# Editing a nanobody against a plant deaminase domain

A lysine on one helix stands out in this site, where the starting nanobody surrounds it with greasy, polar and acidic side chains. The target is a CMP/dCMP-type deaminase domain-containing protein from rosids. Nothing here has been assayed: the structures and all effects on binding are model predictions.

Target: MEHDAAAISANAVEDRDHKFLAIAVEESYKGVECGDGYPYGAVIVRNDEVIVSSHNMVLRNKDSSAHAEMIAIREASQKLDQIELPECEIYASCEPCPMCFGAIHFSKIKRLVYGAKAEAAGSIGFSSFIGDAWKDAGFPKLEIKKIDDSGAEQVFEKTKDKFK

Starting nanobody: QVQLQESGGGLVQAGGSLRLSCAASGSVSSIIFTGWYRQAPGKQRELLASINSYGYIRYADSVKDRFTISRDNAKNTVYLQINSLKPEDTAVYYCNSVTYATSSTVGDYWGQGTQVTVSS

Numbering is sequential along each chain, with no antibody scheme. That lysine is target Lys19. Each variant is built on, and compared with, the best design so far, called the parent.

## The target's helix and neighboring loop

With p.Tyr54Trp + p.Asn96Arg, predicted affinity falls sharply, and no reliable pose emerges. In the parent, Tyr54 in CDR2 lies against target Val25 and Tyr29 and hydrogen-bonds to the target's Ser150 backbone, while Asn96 in CDR3 hydrogen-bonds to Lys19. Tryptophan is bulkier and lacks the hydroxyl, and arginine may repel the lysine.

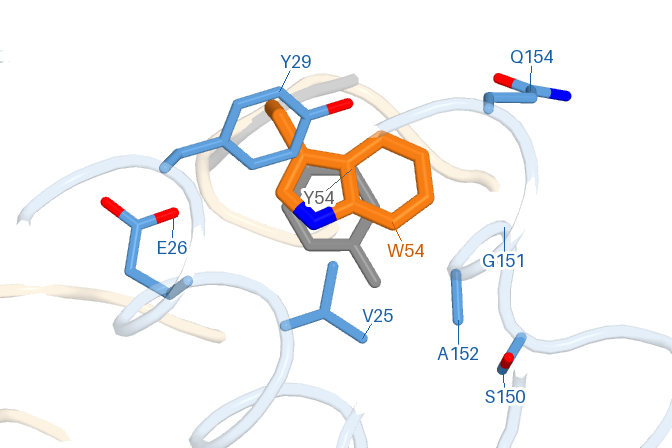
The p.Tyr54Trp edit laid onto the parent's pose near target Val25, Tyr29 and Ser150, with the old side chain gray, the new one orange and target residues blue. These views use one predicted model apiece and draw its polar contacts as dashes; the text counts only contacts that most of the models share.

The p.Ser29Asp + p.Tyr56Phe variant is predicted to bind more weakly. Binder position 29 in CDR1 has no stable contact either way, and Phe56 in CDR2 covers target Asp149, Ser150 and Gly151 just as tyrosine does. Framework Gln44 loses touch with target Ile8, but the contacts offer no clear explanation.

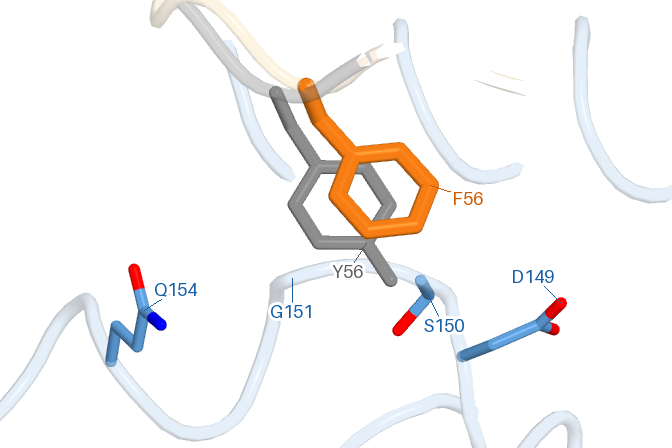
The p.Tyr56Phe edit beside target Asp149, Ser150 and Gly151.

For p.Ile32Tyr + p.Phe33Asp in CDR1, the modelled interaction gets much weaker, with no trustworthy placement. The parent's Ile32 rests on target Ile23 and Glu26, and its Phe33 on Lys19. Tyrosine may crowd the helix, and aspartate gives up nonpolar surface despite its complementary charge.

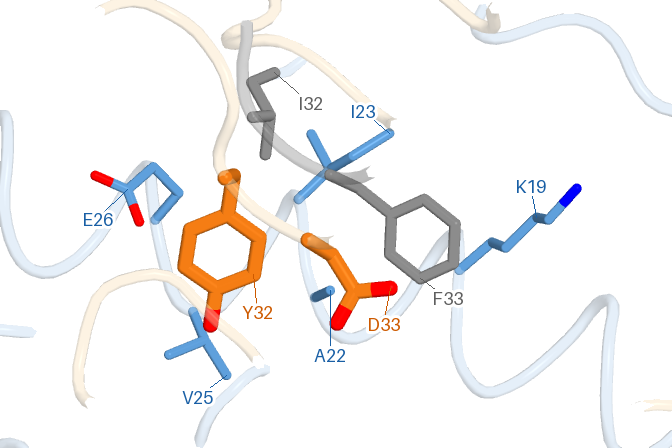
The p.Ile32Tyr + p.Phe33Asp edits near target Lys19, Ile23 and Glu26.

The CDR3 pair p.Asn96Tyr + p.Ser104Pro is strongly disfavored by the calculation, and its pose is uncertain. A large ring replaces the small amide that bonds to target Lys19. The parent's Ser104 only grazes target residues 51 to 53 and Lys79, but proline could distort the loop.

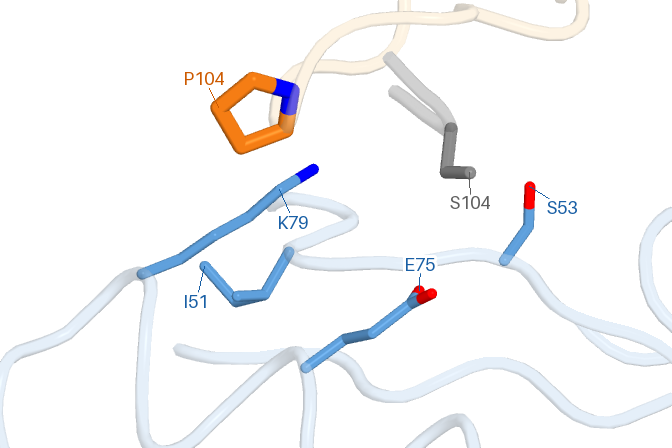
The p.Ser104Pro edit laid onto the parent's pose near target Ile51, Ser53 and Lys79.

After p.Tyr54Gly + p.Arg58Phe, predicted affinity is far lower and the model cannot settle on a complex. Glycine removes the ring that lies on target Val25 and Tyr29. The parent's Arg58, also in CDR2, hydrogen-bonds to target His18 and forms a salt bridge with target Asp149, and phenylalanine can do neither.

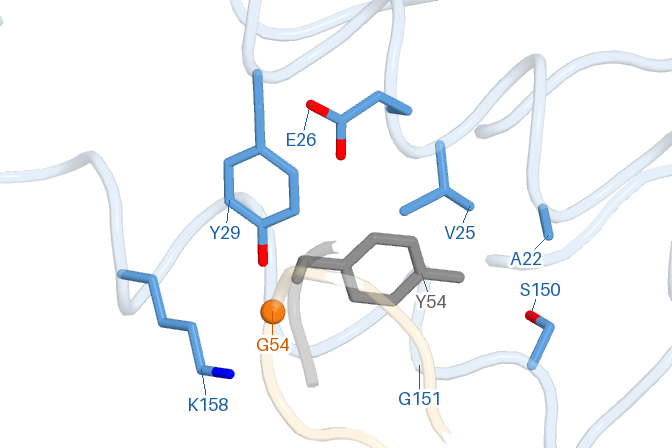
The p.Tyr54Gly edit near target Val25, Tyr29 and Ser150.

With p.Ser53Thr + p.Tyr54Leu, the nanobody is predicted to bind much more weakly, again without a dependable pose. Binder Ser53 hydrogen-bonds to target Glu26; threonine keeps a hydroxyl but adds a methyl that may not fit. Leucine lacks tyrosine's flat ring and polar tip, so greasiness alone may be insufficient at binder position 54.

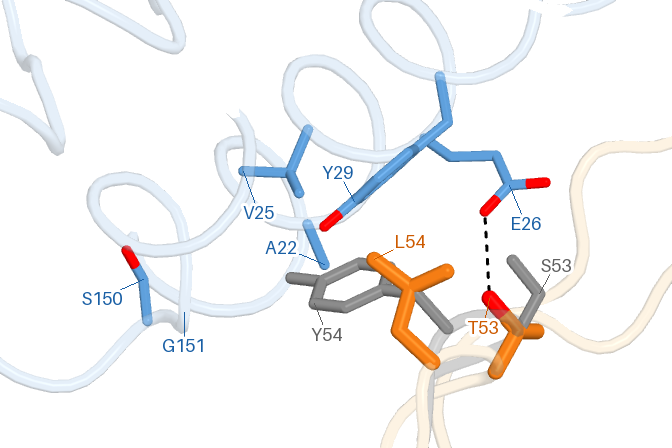
The p.Ser53Thr + p.Tyr54Leu edits near target Val25, Glu26 and Tyr29.

## CDR3 and the charged contacts

With p.Asn96Asp + p.Tyr100Phe, predicted affinity rises sharply. Binder position 96 turns its hydrogen bond with target Lys19 into a salt bridge, and Phe100 adds target Glu27 to tyrosine's contacts with Glu26 and Lys30. The binder also gains contacts with target Ala22 and Glu26, while shedding some with Ile23 and Lys19. Charge pairing plausibly helps, though neither edit is isolated. Both carry forward into the new parent.

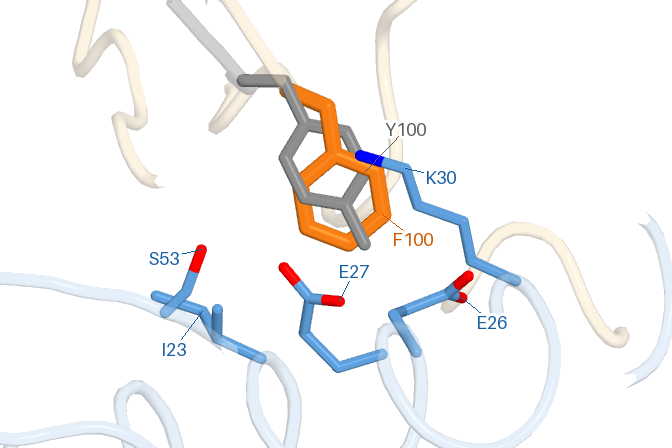
The p.Tyr100Phe edit beside target Glu26, Glu27 and Lys30.

The modelled interaction gets far weaker with p.Tyr56Ser + p.Asp96Ser, leaving the binding mode unresolved. In this parent, Tyr56 hydrogen-bonds to target Asp149 and spreads across that loop to Gln154. Serine is probably too short to cover this surface, and the second serine forfeits the salt bridge to target Lys19.

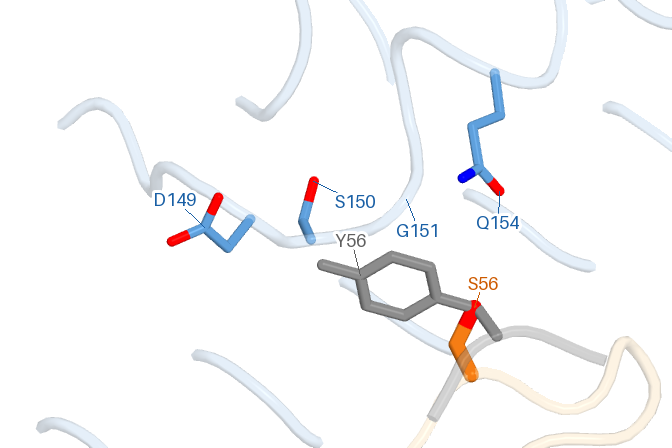
The p.Tyr56Ser edit near target Asp149, Ser150, Gly151 and Gln154.

For p.Ser104Ile + p.Val106Glu, predicted affinity is much lower. The parent's Ser104 pairs backbone to backbone with target Ser53 and hydrogen-bonds to target Glu75, while its Val106 sits on target Val50. In a shifted pose, Ile104 moves to target Lys19 and Phe20, and Glu106 finds no lasting partner. A charge probably suits the Val50 patch poorly.

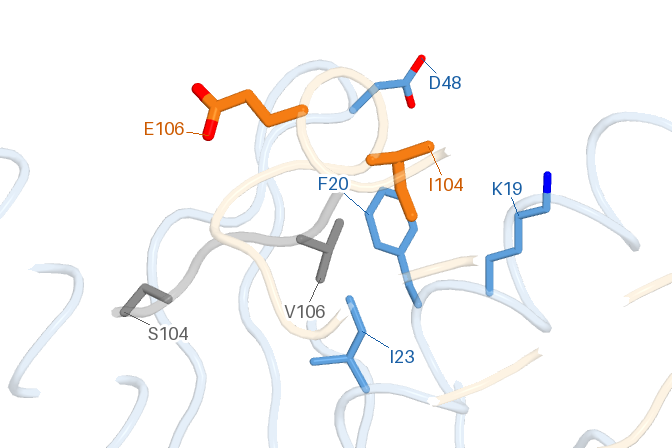
The p.Ser104Ile + p.Val106Glu edits near target Lys19, Phe20 and Ile23, with the old binder laid onto the new pose.

The calculation heavily disfavors p.Arg58Leu + p.Asp108Thr and finds no convincing pose. Each edit removes a salt bridge: binder Arg58 with target Asp149, and CDR3's Asp108 with target Lys19. Neutral replacements presumably cannot make up for both.

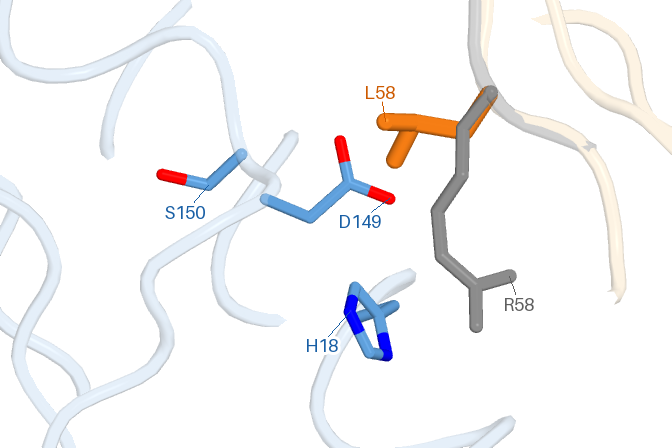
The p.Arg58Leu edit laid onto the parent's pose near target His18 and Asp149.

## CDR2 and its neighbors

The p.Asn52Arg + p.Phe100Leu variant is predicted to bind more tightly. In CDR2, Asn52 only brushes target Glu26, whereas the longer Arg52 rests on target Ala22. Leu100 gives up the ring's contacts and makes no stable ones. As the pose shifts, binder Ile32 regains target Ile23, Val98 regains Lys19 and Tyr54 reaches Gly151, though some hydrogen bonds go. The benefit may lie in this reseating, and the variant becomes the parent.

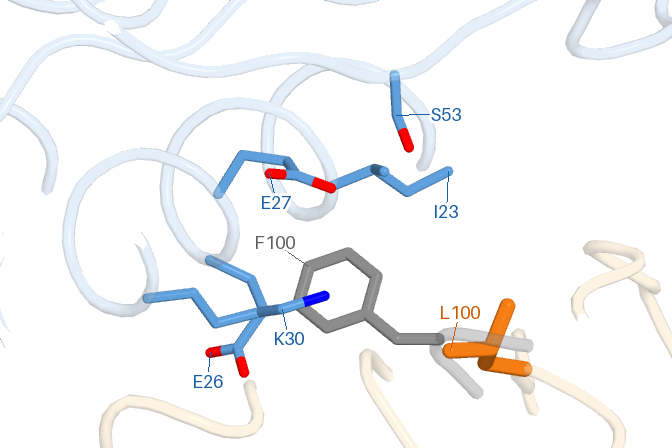
The p.Phe100Leu edit near target Glu26, Glu27 and Lys30.

With p.Arg52Phe + p.Asp108Pro, predicted affinity falls steeply and the placement is doubtful. A rigid ring replaces the flexible arginine on target Ala22. Proline removes the binder's Asp108 bridge to target Lys19 and may also strain CDR3.

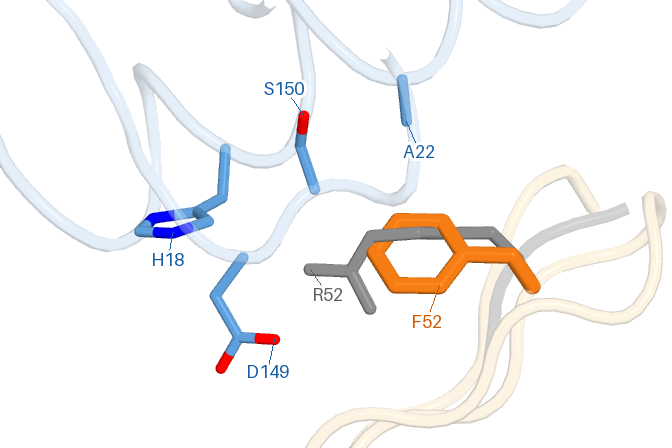
The p.Arg52Phe edit near target His18, Ala22 and Asp149.

The pair p.Phe33Trp + p.Arg58Gly makes the modelled interaction much weaker. Trp33 keeps phenylalanine's contact with target Lys19 but loses Ala22, and Gly58 abandons target His18 and Asp149. The pose moves, and binder Arg52 takes over the bond to the target's Ser150 backbone from Tyr54, which also leaves Val25 and Gly151. CDR2 appears less well anchored.

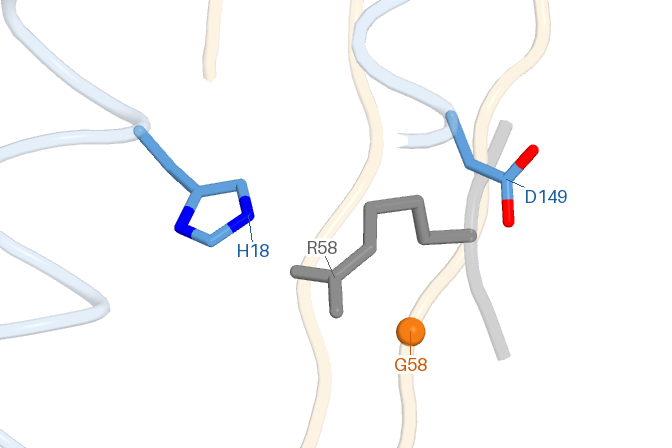
The p.Arg58Gly edit near target His18 and Asp149.

For p.Phe33Thr + p.Arg58Phe, predicted affinity is far lower. The small Thr33 leaves target Lys19 and scarcely reaches Ala22. Phe58 still lies against target Asp149, but without the salt bridge or the His18 contact, and binder Tyr54 again loses Ser150 and Gly151. Bulk seems a poor substitute for arginine's polar interactions.

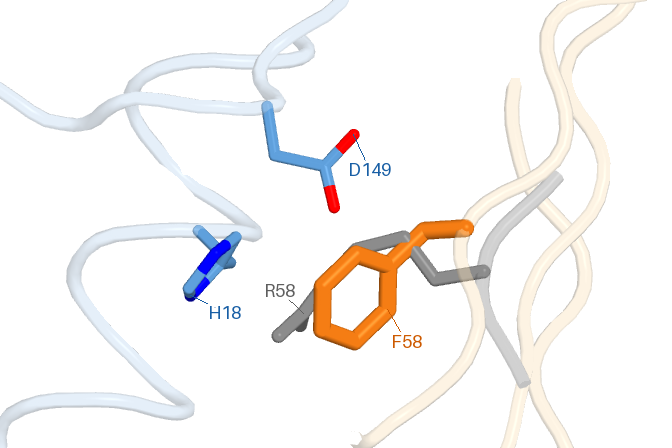
The p.Arg58Phe edit beside target His18 and Asp149.

With p.Arg58Leu + p.Asp108Asn, the nanobody is predicted to bind more weakly. Leu58 trades target His18 and Asp149 for Ala6 and Ile8, and the salt bridges from binder positions 96 and 108 to target Lys19 disappear. The shifted pose brings binder Phe33, Ser50 and Arg52 onto target Glu14, the arginine through a salt bridge, which may cushion the loss.

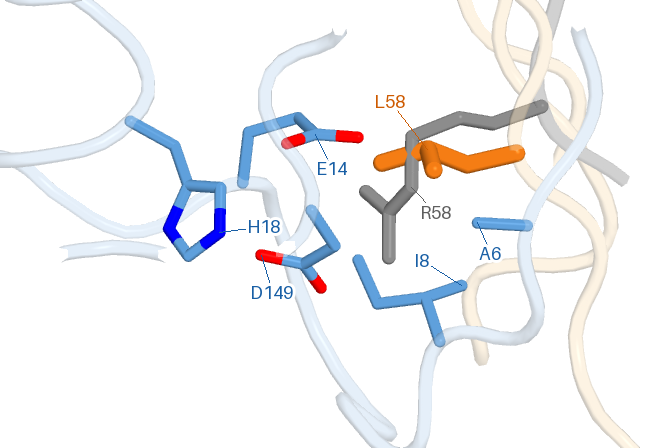
The p.Arg58Leu edit near target Ala6, Ile8, His18 and Asp149.

The p.Phe33Leu + p.Asp96Asn variant is favored by the calculation. Leu33 leaves target Lys19 and Ala22 for Glu14, and the restored Asn96 has no stable contact, so the aspartate's salt bridge is dispensable in this setting. The pose shifts, with binder Leu47 and Ser50 also engaging target Glu14 while Arg58 keeps its partners. That added grip may explain the gain, and both edits are kept.

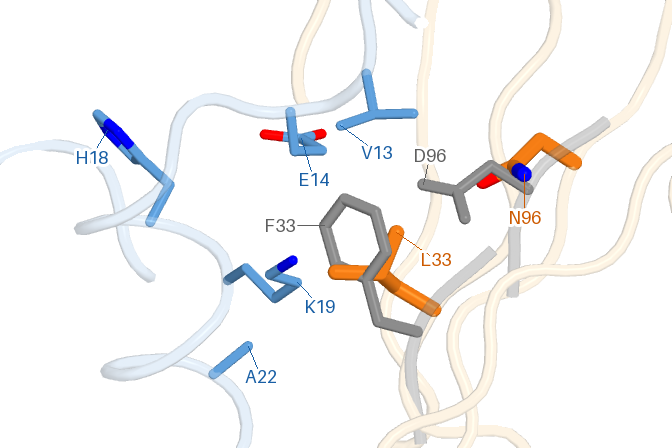
The p.Phe33Leu + p.Asp96Asn edits near target Glu14, Lys19 and Ala22.

## The whole interface

The best design overall is that last variant, which differs from the start by p.Phe33Leu + p.Asn52Arg + p.Tyr100Leu. Its predicted affinity is far higher than the start's, and its interface is modelled with confidence.

Final nanobody: QVQLQESGGGLVQAGGSLRLSCAASGSVSSIILTGWYRQAPGKQRELLASIRSYGYIRYADSVKDRFTISRDNAKNTVYLQINSLKPEDTAVYYCNSVTLATSSTVGDYWGQGTQVTVSS

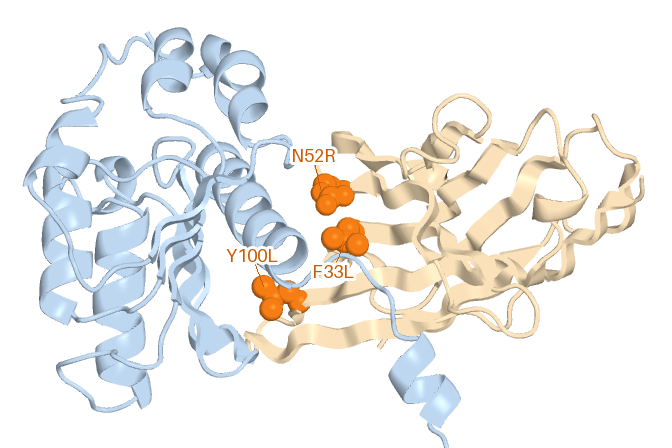
The final complex, with the target pale blue, the binder pale orange and side chains that differ from the start as orange spheres.

Edits always come in pairs here, so preferences at single positions are inferences. The predictions favor an intact CDR2 core: a small hydroxyl at 53 for target Glu26, tyrosine at 54 against target Val25, Tyr29 and Ser150, tyrosine at 56 over the target's Asp149 loop, and arginine at 58 for target His18 and Asp149.

They also favor surrounding the acidic target Glu14, using binder Arg52 and Arg58 for salt bridges, Ser50 for a hydrogen bond, and Leu33 and Leu47 for packing. Aliphatic side chains suit the nonpolar surface, with binder Ile32 on target Ala22 and Ile23, and Leu100 ending up on target Ile23 and Val50. Target Lys19 needs no steady salt bridge in the final model, where binder Val98 lies against it.

The calculation disfavors every variant that replaces binder Tyr54, Tyr56, Arg58 or Asp108, although Asp108 makes no steady contact in the final pose. On the same predicted evidence, avoid bulk at binder position 96, charge at 106 and proline in CDR3.